Scientist: The target is an Arm DNA-binding domain-containing protein from Sphingomonadaceae: MVGSIGLTDAKIMGLKPPASGQVEIPDQLIPGLRVRIGSTGVRTFILRKRIGGKLRNITLGRYGPRFGLADARKKARGLLVDIEAGKDPTINLVTPRKSG

The starting nanobody, numbered sequentially like the target: QVQLVESGGGLVQPGGSLRLSCAASGFLFRFYVMGWFRQDPGKEREFVAALSWNGRNAAYADSVKGRFTISRDNAKNTLYLQMNNPKPEDTAVYYCARNATVYDSFDPRNFAYWGQGTQVTVSS

Folding the sequences together gives this model.
């Protein structure tokens, strides 16, 4: 079966909430994109990526009618483009520190 | 540093129209949910509208639904509020706002950055 490489809505909806903590499943199509399910059953997309030498978890949105798998992939792809260009899309630009 | 600068406010007649703009800088605008809030004299600041990062989903306060339209131009880093058929009760200072993070949420409590506001006055 060649067509089931990445996440699908069926896989996401089929995830069982853990009794405690959380479970994460990666999307094999978009590097670093994962869906996370906590004990309450809330499913959240995150992008895990090293930025500036630090491993970051960027929470993208809650899985649902307004923010689905296609939305998460598109947003993750856009973020990855900027990260690879040397930008951090999740932090505010900081005024340069005064020279000491 | 996050900067949000509203413009386009002023005096408008009931039934007319007015378009507010919010120029954004200091962050990568295209990844954030943006919104409009307002505060009229003597009241708390209230939610008006929110728009998803890609502009495809919007939420509106019931009091403005059908009359106001939120939109964005990600190439120009600009958020808009088209105010059609304004009423005297729409008189307020209007604020552009950004969600705290790239997390896609329309919850008013997730908005953390605000502009200075622009006054809209709907004449009687």

Colleague: Every structure and outcome here is a computer prediction, with no lab measurement behind it.

Scientist: What does G to L at position 26, in CDR1, do?

Colleague: Predicted affinity is about the same. The glycine makes a backbone hydrogen bond with the target's L93, while leucine only grazes that residue. The starting design remains the baseline.

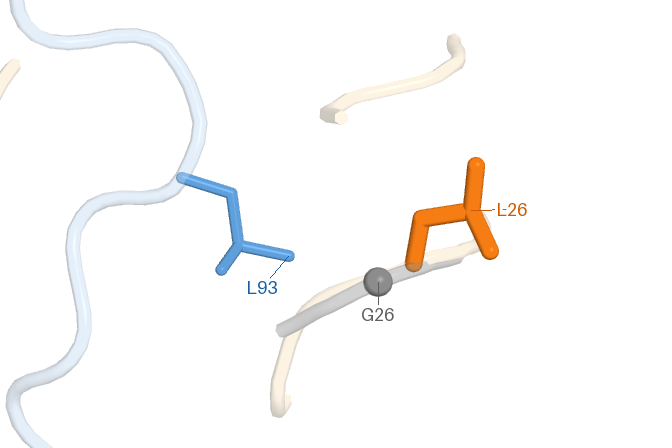
G to L at position 26 beside target L93, with the old side chain gray, the new one orange and target residues blue. These views use one predicted model apiece and draw its polar contacts as dashes; the discussion ignores those that don't recur across predictions.

Scientist: And N to S at position 57 in CDR2, with Y to S at position 103 in CDR3?

Colleague: This variant is more likely to bind, by the model, and becomes the baseline. S57 still touches target R66 but lacks asparagine's hydrogen bond to its backbone. S103 keeps tyrosine's contact with T59 on the target's strand and loses G61. The binder's Y32 also switches its backbone partner from target P89 to T90. Smaller side chains may let the loops settle better, but neither substitution can be credited alone.

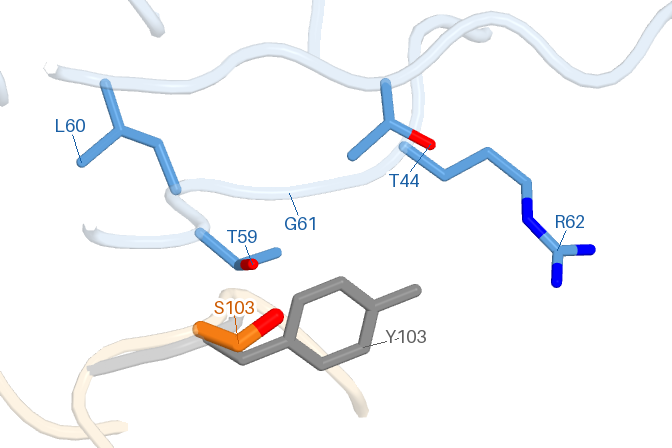
Y to S at position 103, near target T59, L60 and G61.

Scientist: What about W to Y at position 53 with N to W at position 54, both in CDR2?

Colleague: Predicted affinity decreases sharply. W53 lies against the target's helical K74 and K75. Y53 keeps K75 and hydrogen-bonds to the backbone of D71 and K75, while W54 reaches K74, where asparagine had no lasting contact. Those extra contacts don't explain the drop, though one broad ring may suit the two lysine chains better.

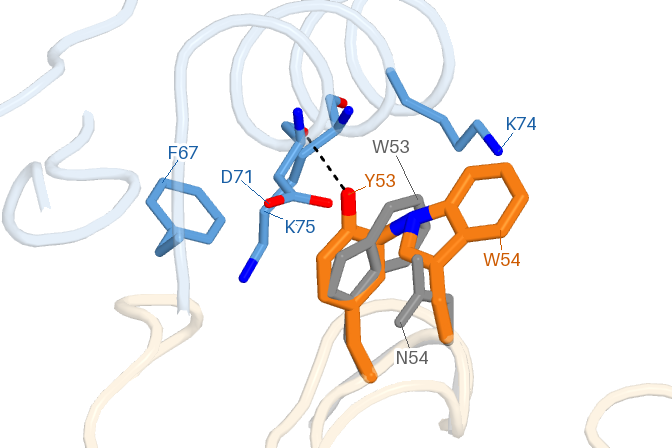
W to Y at position 53 and N to W at position 54, near target D71, K74 and K75.

Scientist: Back in CDR1, F to W at position 27?

Colleague: That is expected to hurt badly. Phenylalanine just brushes target N92 and L93, whereas tryptophan rests on K87, D88 and I91. The binder shifts, and its Q1, V2 and G26 lose their hold on N92 and L93. New CDR3 contacts apparently can't compensate.

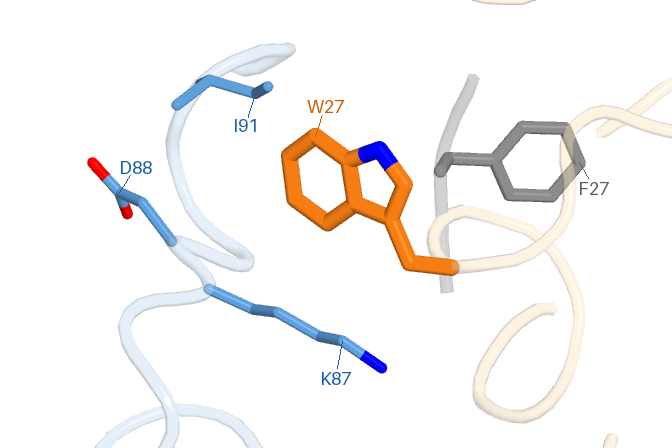
F to W at position 27, designs superposed, with target K87, D88 and I91.

Scientist: How does F to H at position 31 fare?

Colleague: Predicted affinity increases, making this the new baseline. Like phenylalanine, histidine sits against target G78, L79 and P89 and hydrogen-bonds to K75 through its backbone. It also adds a hydrogen bond to D82, so a polar ring seems to suit this partly greasy, partly acidic patch. Nearby, the binder's L28 picks up D82 and K87, and Y32 returns to P89.

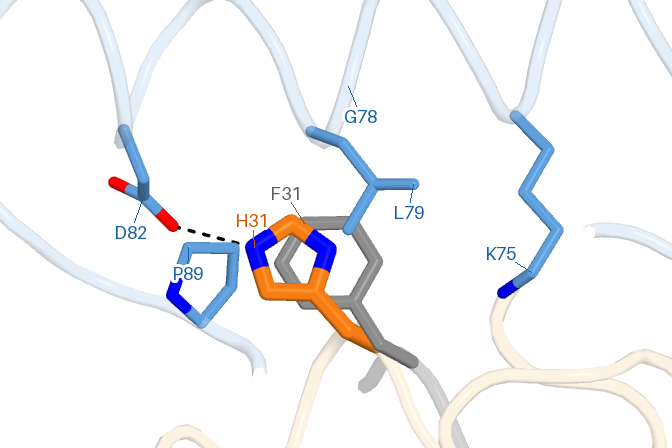
F to H at position 31, among target K75, G78, L79, D82 and P89.

Scientist: And F to Y at position 106, in CDR3?

Colleague: The variant is far less likely to bind, by the model. Phenylalanine leans on target R66, but tyrosine hydrogen-bonds to the backbone of I5 in a shifted pose. The binder's D104 loses its bonds to R66 too. The added hydroxyl may favor a poorer arrangement.

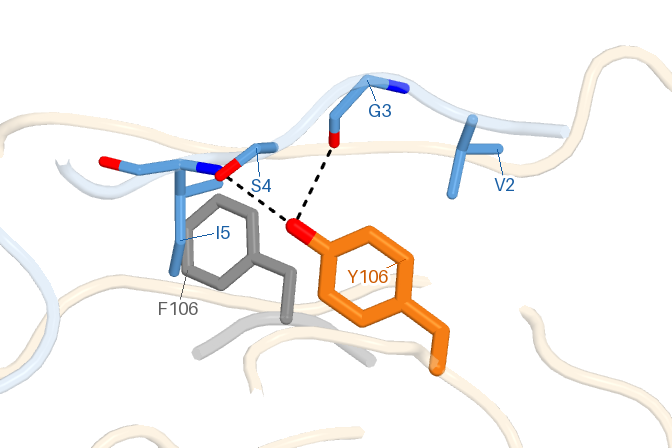
F to Y at position 106, designs superposed, with target V2, G3, S4 and I5.

Scientist: Next door, S to N at position 105?

Colleague: It is expected to make little difference, so the baseline stands. Serine hardly reaches target R66, and asparagine has no consistent partner. The binder's D104 and F106 also lose their R66 contacts, suggesting that these are not indispensable.

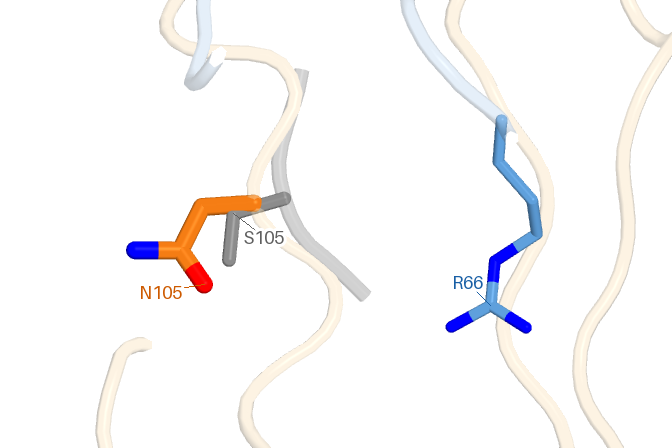
S to N at position 105, beside target R66.

Scientist: Then what about D to W at position 104?

Colleague: There is a large decrease in predicted affinity. Aspartate forms a salt bridge and a backbone hydrogen bond with target R66. Tryptophan merely rests against it, while keeping the F67 contact and the backbone bond to L60. The pose moves, and the binder's W53 loses K74. Since the previous variant tolerates losing the salt bridge, bulk is a likelier culprit than charge alone.

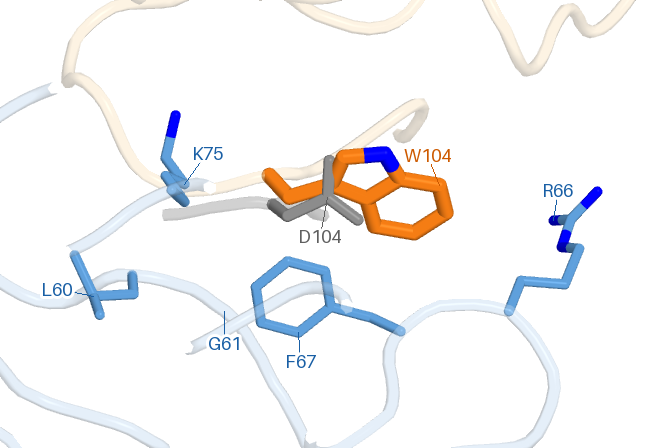
D to W at position 104, near target L60, R66, F67 and K75.

Scientist: Take F to R at position 106 together with Y to K at position 113.

Colleague: The pair is expected to hurt greatly, and the model cannot place the binder reliably. In the baseline, F106 touches target R66 and Y113, in CDR3, hydrogen-bonds to N92. Added positive charge may be unwelcome on this basic target, but the two effects can't be separated.

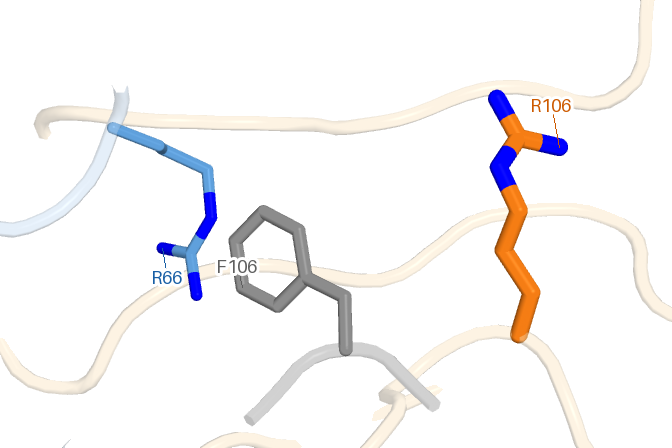
F to R at position 106, overlaid on the baseline pose beside target R66.

Scientist: What happens with S to G at position 57?

Colleague: Predicted affinity holds about level, and serine stays. It only skims target R66 in this baseline, so losing that contact with glycine seems to cost little.

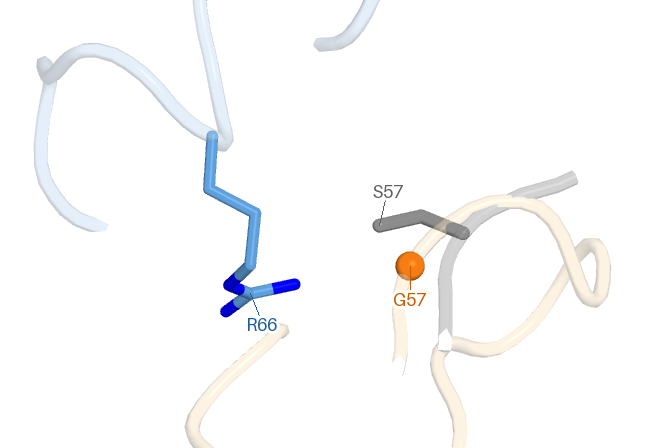
S to G at position 57, near target R66.

Scientist: And H to D at position 31?

Colleague: By the model, it is much less likely to bind, and no dependable pose emerges. Aspartate would remove the ring covering target G78, L79 and P89 and put a negative charge beside D82, histidine's hydrogen-bond partner. Either could contribute.

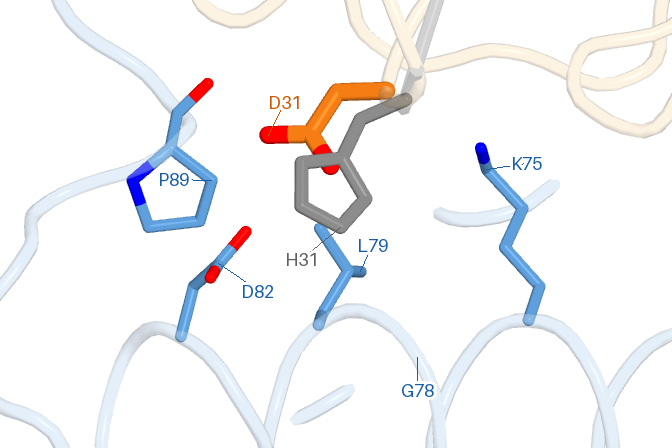
H to D at position 31, overlaid on the baseline pose near target L79, D82 and P89.

Scientist: What does G to L at position 26 do on this baseline?

Colleague: Predicted affinity is again essentially unchanged. This time leucine keeps the backbone bond to target L93 and also nestles against it. The extra contact brings no evident benefit, so glycine stays.

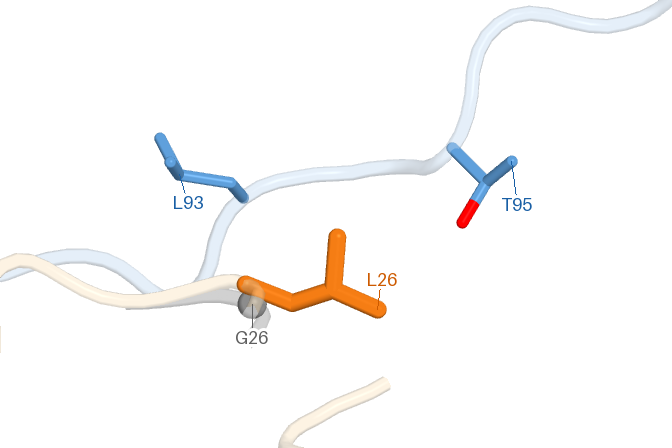
G to L at position 26, with target L93 and T95.

Scientist: How about L to N at position 28, in CDR1?

Colleague: That is expected to hurt. Leucine spans target D82, K87 and P89, while asparagine retains only P89. The binder's R30 and Y32 lose hydrogen bonds to the backbone of G78 and P89, although its Q1 gains one to T95. A nonpolar side chain probably seats this loop better.

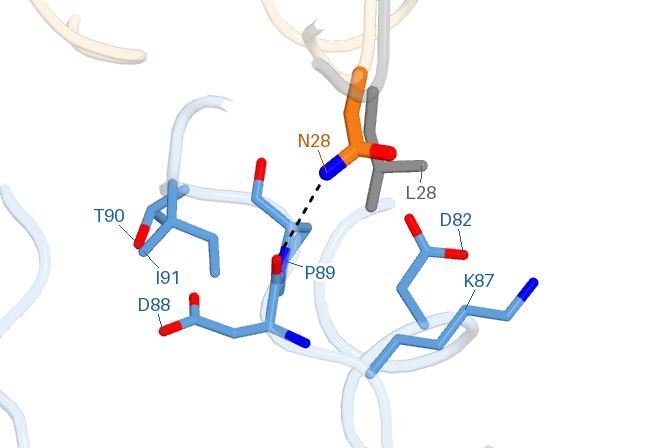
L to N at position 28, near target D82, K87 and P89.

Scientist: And F to Q at position 106?

Colleague: Predicted affinity decreases steeply, with no trustworthy pose to inspect. Glutamine removes the ring that meets target R66. Since tyrosine also fares poorly, and that contact can lapse harmlessly, phenylalanine may matter for shaping CDR3 itself.

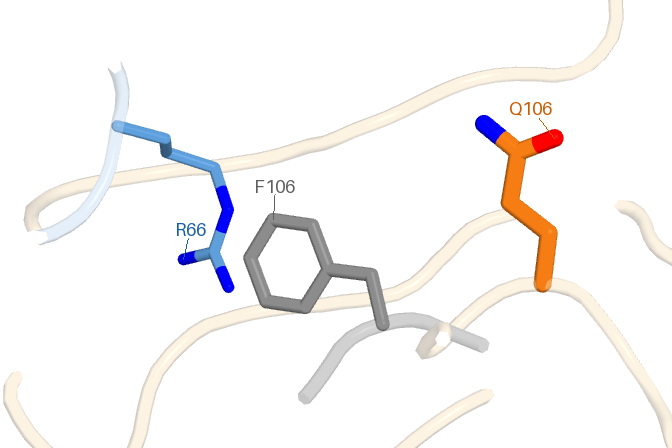
F to Q at position 106, overlaid on the baseline pose beside target R66.

Scientist: What of L to Q at position 28 with R to Y at position 98, in CDR3?

Colleague: This variant is far less likely to bind, by the model, and it docks differently. Q28 meets target E84 in place of D82, K87 and P89, and Y98 finds no stable partner where arginine hydrogen-bonded to N92. Two anchors go together, so the blame can't be divided.

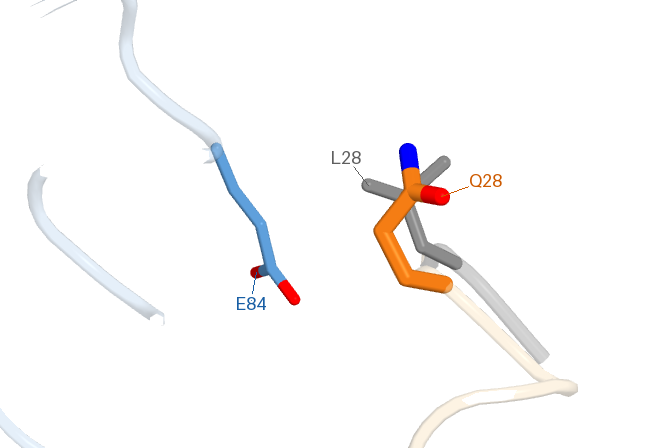
L to Q at position 28, designs superposed, with target E84.

Scientist: And F to S at position 27 with Y to V at position 113?

Colleague: Predicted affinity decreases. S27 touches target K87 instead of brushing N92 and L93, and valine cannot make tyrosine's hydrogen bond to N92. The binder's T101 and V102 gain contacts, but its Q1, V2 and G26 let go of the target loop, as with tryptophan at 27. F27 may position those residues, though this pair doesn't isolate its role.

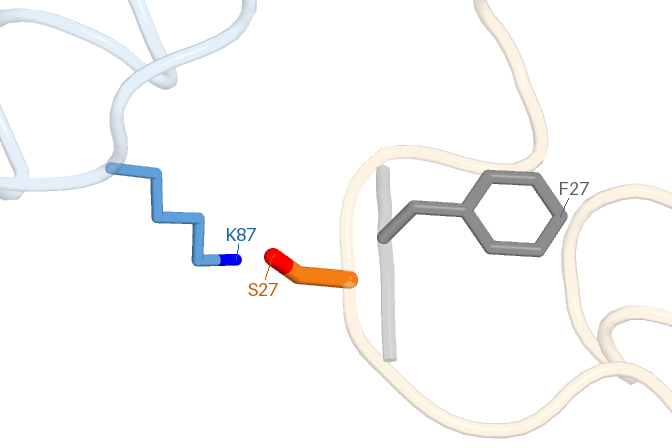
F to S at position 27, designs superposed, with target K87.

Scientist: Which design comes out best overall?

Colleague: The one carrying N to S at position 57, Y to S at position 103 and F to H at position 31. Its modelled interface is confident, and it is far more likely to bind than the start, by the model: QVQLVESGGGLVQPGGSLRLSCAASGFLFRHYVMGWFRQDPGKEREFVAALSWNGRSAAYADSVKGRFTISRDNAKNTLYLQMNNPKPEDTAVYYCARNATVSDSFDPRNFAYWGQGTQVTVSS

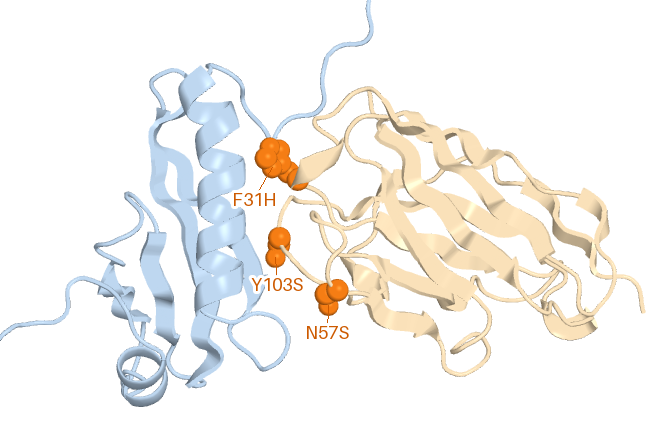
The final complex, target pale blue and binder pale orange, with side chains that differ from the start as orange spheres.

Scientist: So what does this target want from a binder?

Colleague: Along the target's helix, the predictions favor a polar ring, H31, that covers G78 and L79 and bonds to D82, flanked by nonpolar L28 and the R30 salt bridge. Broad W53 covers the target's K74 and K75. On the target's P89 to L93 loop, the favored design keeps hydrogen bonds from Y32, R98 and Y113, plus backbone bonds from Q1 and G26, with F27 alongside. Near the target's strand and R66, they favor compact, acidic D104, phenylalanine at 106 and serines at 57 and 103, a pair tested together.

Binder positions 26, 57 and 105 tolerate some change. The predictions disfavor an acid at 31, polar side chains at 28, tryptophan at 27 or 104, and every replacement tried at 106. Extra contacts offer little when they come with a displaced pose.